# Antibody Fv variants against the Elongin-A2 TFIIS N-terminal domain

Target, the TFIIS N-terminal domain of human Elongin-A2 (residues unprefixed): STTLHAVEKLQVRLATKTEPKKLEKYLQKLSALPMTADILAETGIRKTVKRLRKHQHVGDFARDLAARWKKLVLVD

Starting Fv (heavy chain H:, light chain L:, each numbered sequentially): VH: QVQLQQSGPRLVRPSQTLSLTCAISGDSVTNRRIFWSWIRQSPSRGLEWLGRTYYLSSWRNKYAVSVESRITVNPDTSRNQFTLQLNSVTPEDTALYYCAREPNPDQDDYDFQYWGQGTLVTVSS VL: QSALTQPASVSGSPGQSITISCTGTSSDVRYLLFVHWYQQHPDKAPKVLLYEDSKRPSGVSSRFSGSKSGNTASLTISGLQAEDQADYHCQSRAFSRGWVFGGGTKLTVL

The two are predicted to dock like this:
């Protein structure tokens, strides 16, 4: 699917230790995608984002996004 | 306790189809937290992931690029098992074949990854 | 020609610590996502030793630890014991593409 491919591309970018401005941009793009429990299960993107929770510049955004996605899994 | 029991022929002729079955006990093939995979092992290539079947909102498959034109992995919900079919085999497909139960990537606890006992399949004329 | 390079063999004496490396050498695994480690004794299926770089399943000794830096992951076994003699495989799980395995490392305990 288009969303699945977009998530996979952003996952690679987040995992390659990019600059803080780029990390913020990629997290914003992820936040705008129509995420589903199935995409989370297939990609592991929630874990990739969780690893950024301690990041000095994007940690709060990463934490909030991961928490939002956790609700998709719990409700489903 | 989860167990995976493999079955299938151990000798296959070149150009024929290799078929193996993995029977599941202690879990369901429809478990949406699990990916059901086939892996093979040979002295020349080591461990090689072949593909998987899994149930999310629907049944899905993913196959390794190297075999994707020849492989099919199917669930069988009535027998609680999954199968491997590899078409047009050559001697390079000779290997020890394993089925495996793999937690999906979103799971926080991987304590329950399990492998079948292995089936040595020889492709020879 | 594994996409993940491991040393073919390592050895150590009981009580010592050893480290096995796993390095991504192809474009598919240049950036290691979620590295798993497997222990395989002769004539047995592989068993998960570590998952997601450094996490241990229940029942796996704390003598086994993992780390990752750049494109290299490492498995360290401290307090080496005779029963640690086995093959060790790394695997990187990139997205939904399944498993890409290293070539394996034979550990000999002297």
């Amino acid at each position: 699917s288009t969303t699945l491919h977009a998530v996979e591309k952003l996952q690679v970018r987040l995992a390659t230790k990019t600059e803080p401005k780029k990390l913020e941009k990629y997290l914003q793009k992820l936040s705008a995608l129509p995420m589903t429990a199935d995409i989370l299960a297939e990609t592991g993107i929630r874990k990739t984002v969780k690893r950024l929770r301690k990041h000095q510049h994007v940690g709060d955004f990463a934490r909030d996004l991961a928490a939002r996605w956790k609700k998709l899994v719990l409700v489903d | 306790q989860v167990q995976l029991q493999q079955s299938g022929p151990r000798l296959v002729r070149p150009s024929q189809t290799l078929s193996l079955t993995c029977a599941i006990s202690g879990d369901s093939v429809t478990n949406r937290r699990i990916f059901w995979s086939w892996i093979r092992q040979s002295p020349s290539r080591g461990l090689e992931w072949l593909g998987r079947t899994y149930y999310l909102s629907s049944w899905r498959n993913k196959y390794a690029v190297s075999v994707e034109s020849r492989i099919t992995v199917n669930p069988d919900t009535s027998r609680n098992q999954f199968t491997l079919q590899l078409n047009s085999v050559t001697p390079e497909d000779t290997a020890l074949y394993y089925c495996a139960r793999e937690p999906n990537p979103d799971q926080d606890d991987y304590d329950f990854q399990y492998w079948g006992q292995g089936t040595l399949v020889t492709v020879s004329s | 020609q594994s996409a993940l390079t491991q040393p073919a063999s390592v050895s150590g004496s009981p009580g010592q610590s050893i480290t096995i490396s796993c390095t991504g050498t192809s474009s598919d695994v240049r950036y290691l996502l979620f590295v798993h480690w497997y222990q395989q004794h002769p004539d047995k299926a592989p068993k998960v030793l570590l998952y997601e770089d450094s996490k241990r399943p229940s029942g796996v000794s704390s003598r086994f630890s993992g780390s990752k830096s750049g494109n290299t992951a490492s498995l360290t076994i401290s307090g080496l014991q005779a029963e640690d003699q086995a093959d060790y495989h790394c695997q990187s799980r990139a997205f939904s593409r399944g498993w890409v395995f290293g070539g394996g490392t034979k550990l000999t305990v002297l």

All structures and effects described here are computational predictions, evaluated at the binding interface rather than measured.

Variant 1. L:Phe95 to Leu, in CDR-L3, slightly improves predicted binding over the starting template. The ring lies against Glu8, Gln11 and Val12 on a target helix, whereas leucine keeps only Val12. L:Arg93 gains a hydrogen bond to the Thr43 backbone, so the smaller side chain may let the loop settle better. This variant becomes the template.

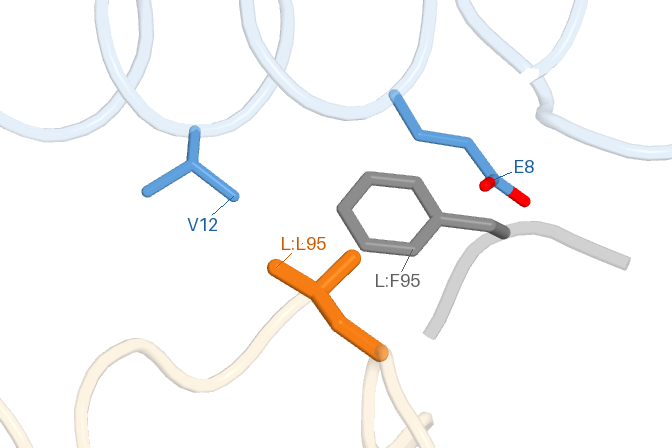
L:Phe95 to Leu, with the old binder overlaid on the new pose, the old side chain gray, the new one orange, and target residues Glu8 and Val12 blue. Only one of the repeated predictions is pictured each time, with dashes for its possible hydrogen bonds; the text goes by what most predictions agree on, which may be fewer bonds.

Variant 2. L:Arg93 to Leu, in CDR-L3, leaves predicted binding unchanged. Leucine gives up a salt bridge with Glu8 and hydrogen bonds to the Glu42 and Thr43 backbones. H:Lys62 now pairs with both glutamates, which may compensate. The template is kept.

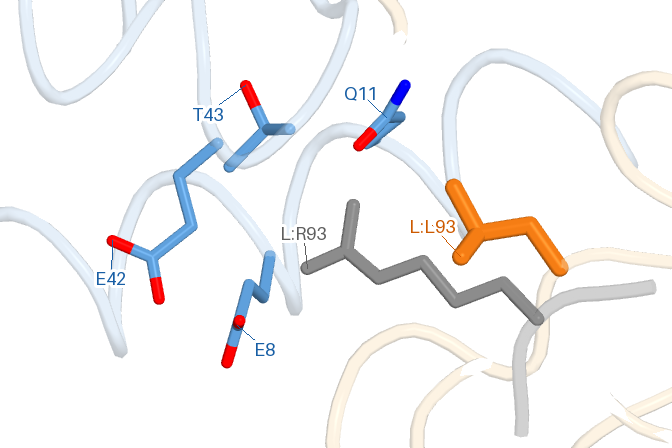
L:Arg93 to Leu, with Glu8, Gln11, Glu42 and Thr43.

Variant 3. H:Pro105 to Ser (CDR-H3) with L:Leu33 to Asn (CDR-L1) has a neutral predicted effect. Serine trades proline's packing against Ala41 and backbone hydrogen bond to Lys47 for hydrogen bonds to the Ala41 and Glu42 backbones. L:Asn33 leaves Gln11 and only grazes Ala15. The new polar contacts may just offset the losses, and neither edit is retained.

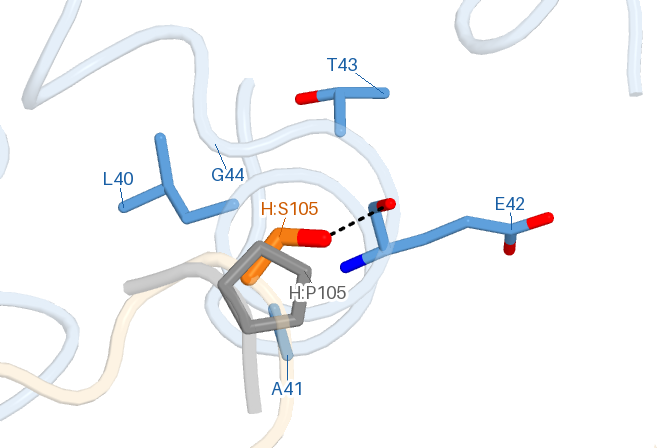
H:Pro105 to Ser, beside the target stretch from Leu40 through Gly44.

Variant 4. L:Arg93 to Tyr is predicted to be harmless. The uncharged ring merely brushes Glu42, replacing neither the Glu8 salt bridge nor arginine's hydrogen bonds, while L:Leu95 picks up Gln11. Arginine again appears dispensable, and the template stands.

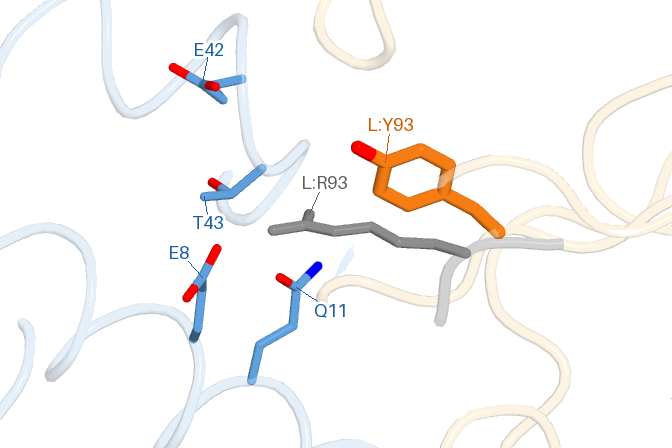
L:Arg93 to Tyr, with Glu8, Gln11, Glu42 and Thr43.

Variant 5. H:Leu56 to Lys (CDR-H2) with L:Tyr31 to Val (CDR-L1) greatly reduces predicted binding. The Fv adopts a different pose. Where leucine rested on Asp38 and Ala41, H:Lys56 lies near the similarly charged Arg63, and L:Val31 meets Ser31 instead of Val12 and Thr16. Lost packing at either site could be responsible, and both edits are discarded.

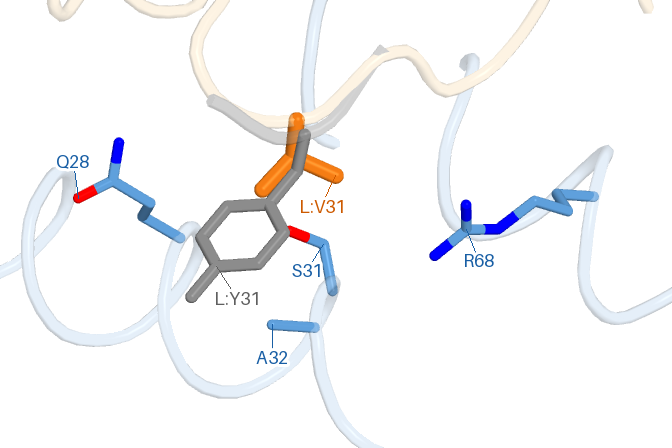
L:Tyr31 to Val, with Gln28, Ser31, Ala32 and Arg68, and the old binder overlaid on the new pose.

Variant 6. H:Pro105 to Asn with L:Tyr31 to Phe gives higher predicted affinity. Asparagine, which has hydrogen-bond donors that proline lacks, bonds to the Ala41 and Glu42 backbones, lies against Glu42 and preserves the backbone bond to Lys47. L:Phe31 stays on Thr16 without the hydroxyl, though it loses Val12 in this model. The two contributions cannot be separated, and both edits enter the template.

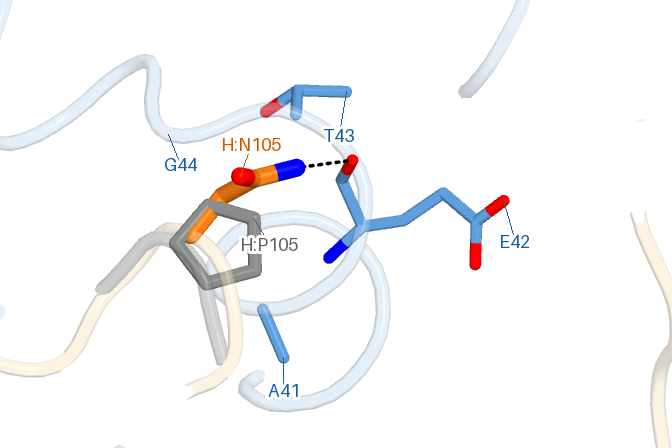
H:Pro105 to Asn, with Ala41, Glu42, Thr43 and Gly44.

Variant 7. H:Val29 to Ile (CDR-H1) with H:Glu102 to Met (CDR-H3) is predicted to stabilize the complex. Neither position contacts the target consistently, before or after. Elsewhere, H:Phe35 reaches Ala41, H:Tyr54 moves its hydrogen bond from Glu42 to Asp38, and L:Ser96 gains a backbone hydrogen bond to Glu8, while H:Arg32 loses its Asp76 salt bridge. The more hydrophobic side chains may act indirectly by reshaping the loops. Both are carried forward.

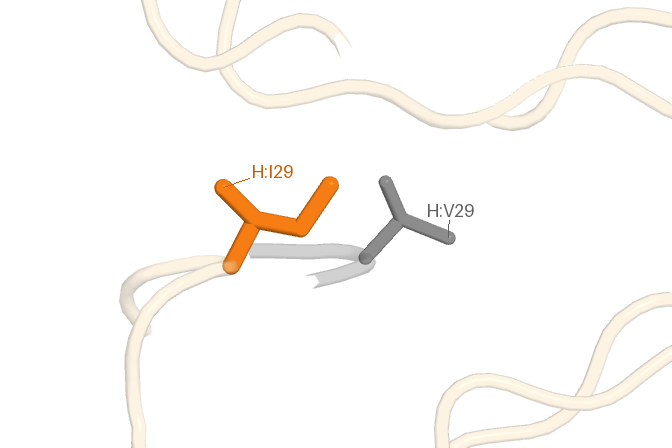
H:Val29 to Ile, with no target residue near enough to be drawn.

Variant 8. L:Arg93 to Leu, made on the updated template, leaves predicted affinity about the same. Leucine maintains contact with Thr43 but cannot form arginine's polar bonds to Glu8, Gln11 and the Thr43 backbone. New packing of L:Leu32 against Ala15 and Thr16 and the restored H:Arg32 salt bridge with Asp76 may balance this. The edit is not adopted.

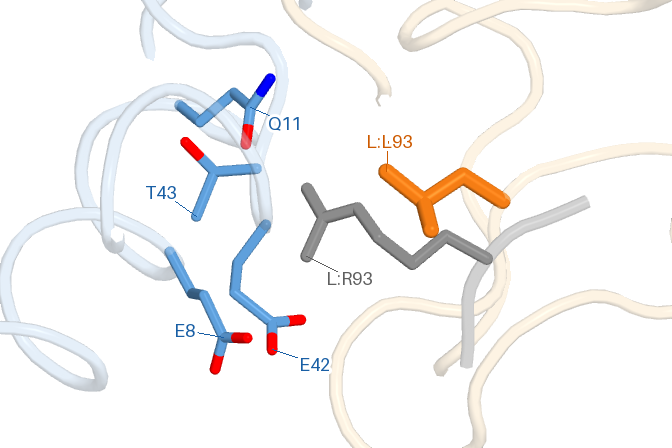
L:Arg93 to Leu, near Glu8, Gln11, Glu42 and Thr43.

Variant 9. For H:Asn104 to Met with H:Asp106 to Trp, both in CDR-H3, the predicted effect is strongly negative. Methionine still touches Ala41. Tryptophan extends the Leu40 contact to Ala41 and Val73 but forfeits the Arg46 salt bridge. Although H:Asp108 takes over Arg46, H:Asn105 loses its Glu42 packing and its bond to Lys47, suggesting that added bulk or lost charge disturbs the loop's fit. The template is kept.

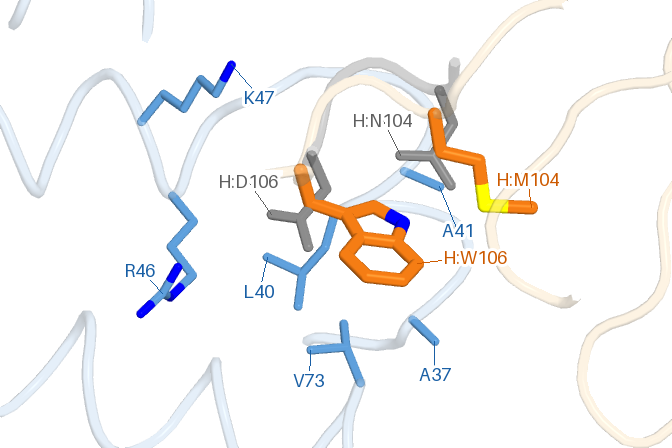
H:Asn104 to Met and H:Asp106 to Trp, with Leu40, Ala41, Arg46, Lys47 and Val73.

Variant 10. H:Phe112 to Gly (CDR-H3) with L:Leu32 to Ala (CDR-L1) lowers predicted affinity. Neither original residue has a persistent target contact, and alanine gains one with Ala15. However, H:Phe35, H:Tyr54 and H:Lys62 lose interactions with Ala41, Asp38 and Glu42, respectively. Replacing a large ring with flexible glycine may weaken support for the heavy-chain loops, though that edit is not isolated. Both are dropped.

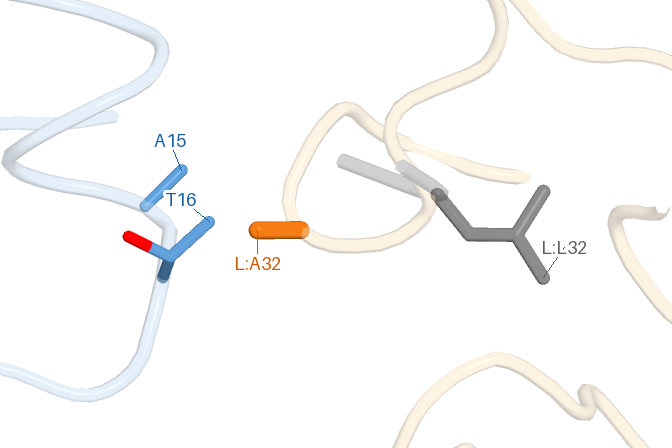
L:Leu32 to Ala, with Ala15 and Thr16, and the old binder overlaid on the new pose.

Variant 11. With L:Glu52 to Gln, in CDR-L2, predicted binding is unchanged. The similarly shaped amide turns the Lys47 salt bridge into a hydrogen bond, while keeping the packing there and the backbone bond to Arg51. H:Asp108 now pairs with Lys47, perhaps supplying the missing charge. The template retains glutamate.

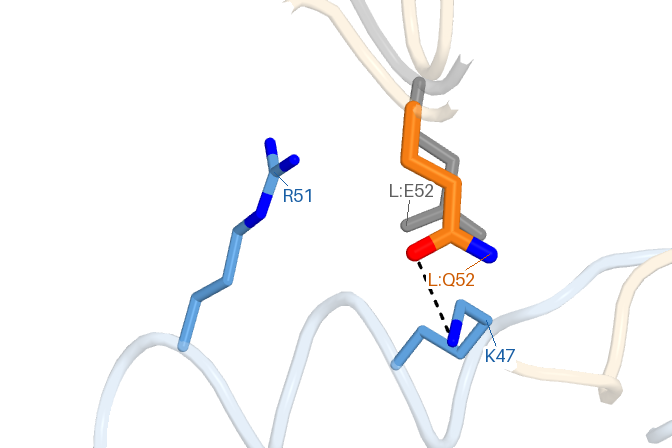
L:Glu52 to Gln, with Lys47 and Arg51.

Variant 12. H:Arg32 to Met (CDR-H1) with H:Asn105 to Tyr is predicted to be harmless. Methionine leaves Val75 and only skims Val73. Tyrosine loses the amide's hydrogen bonds but lies against Glu42 and Thr43, and the main-chain bonds to Ala41 and Lys47 persist. Ring packing may substitute for the polar contacts. Neither edit is retained.

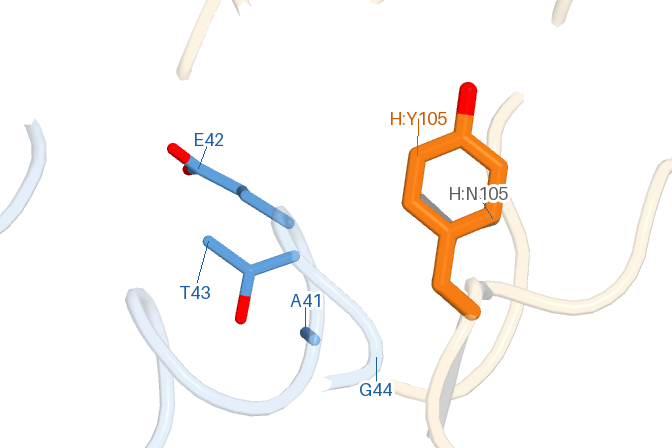
H:Asn105 to Tyr, with Ala41, Glu42, Thr43 and Gly44.

Variant 13. H:Tyr54 to Ile (CDR-H2) with L:Ser96 to Arg (CDR-L3) is predicted to destabilize the complex. Isoleucine keeps neither tyrosine's hydrogen bond to Asp38 nor its contact with Ala41. Despite its complementary charge, arginine replaces serine's hydrogen bonds to Glu8 with only glancing contacts to His5, Glu8 and Val12. The pose shifts, plausibly through either loss, and the template stands.

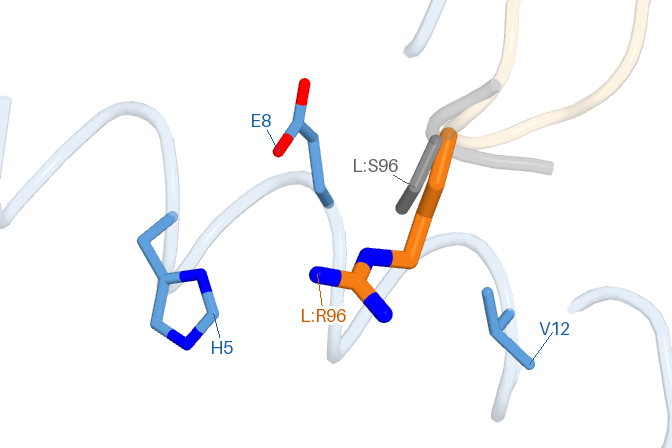
L:Ser96 to Arg, with His5, Glu8 and Val12, and the old binder overlaid on the new pose.

Variant 14. H:Asn105 to Pro with L:Leu33 to Gly leaves predicted binding about the same. Proline gives up the hydrogen bonds to Ala41 and Glu42 but rests on Ala41 and keeps the Lys47 bond. Glycine abandons Gln11 and Val12, and L:Leu95 picks up the latter. The contacts do not fully explain this tolerance, which cautions against crediting variant 6 to asparagine alone. The template is kept.

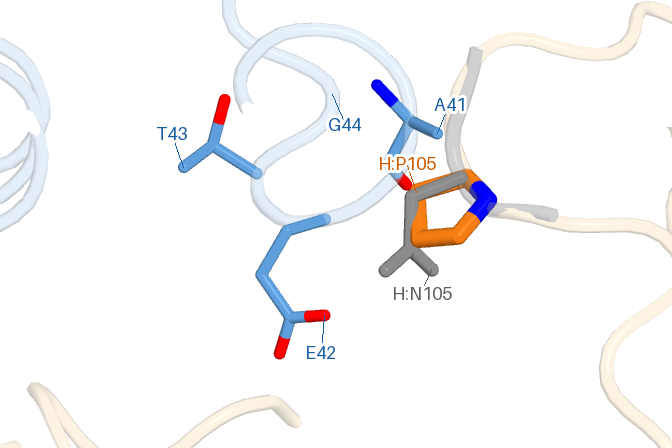
H:Asn105 to Pro, with Ala41, Glu42, Thr43 and Gly44.

The best design is variant 7, with a confidently modelled interface and greatly improved predicted binding over the start. It carries H:Val29 to Ile, H:Glu102 to Met, H:Pro105 to Asn, L:Tyr31 to Phe and L:Phe95 to Leu.

Final Fv: VH: QVQLQQSGPRLVRPSQTLSLTCAISGDSITNRRIFWSWIRQSPSRGLEWLGRTYYLSSWRNKYAVSVESRITVNPDTSRNQFTLQLNSVTPEDTALYYCARMPNNDQDDYDFQYWGQGTLVTVSS VL: QSALTQPASVSGSPGQSITISCTGTSSDVRFLLFVHWYQQHPDKAPKVLLYEDSKRPSGVSSRFSGSKSGNTASLTISGLQAEDQADYHCQSRALSRGWVFGGGTKLTVL

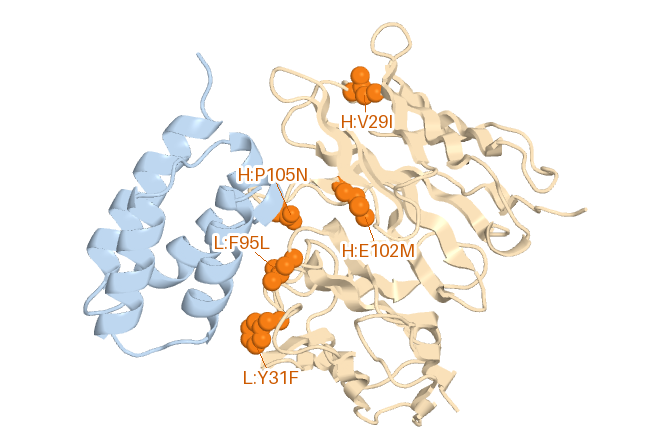
The final complex, with the target pale blue, the binder pale orange and side chains that differ from the start as orange spheres.

The predictions favor a binder that matches the target's charged patches and packs closely around Ala41. H:Arg52, H:Arg60 and H:Lys62 meet the acidic patch of Asp38 and Glu42, while H:Asp106, L:Glu52, H:Asp108 and L:Asp53 pair with Arg46, Lys47, Lys50 and Arg51, respectively. Aromatic or aliphatic residues at H:Phe35, H:Tyr54 and H:Leu56 cover Ala37, Asp38 and Ala41. On the helix bearing Glu8 and Val12, the favored design places an aromatic L:Phe31 and a small, polar L:Ser96, with L:Leu95 slightly preferred to phenylalanine. Hydrophobic H:Ile29, H:Met102 and H:Phe112 may support the interface indirectly.

L:Arg93, L:Leu33 and H:Asn105 tolerate varied side chains in the models, and L:Glu52 accepts its amide. The predictions disfavor added bulk at H:Asn104 and H:Asp106 with loss of the acid, a positive charge at H:Leu56 with loss of the L:Phe31 position's ring, truncation of H:Phe112 with L:Leu32, and replacement of the hydrogen-bonding H:Tyr54 and L:Ser96. Each of these cautions rests on a pair of edits made together.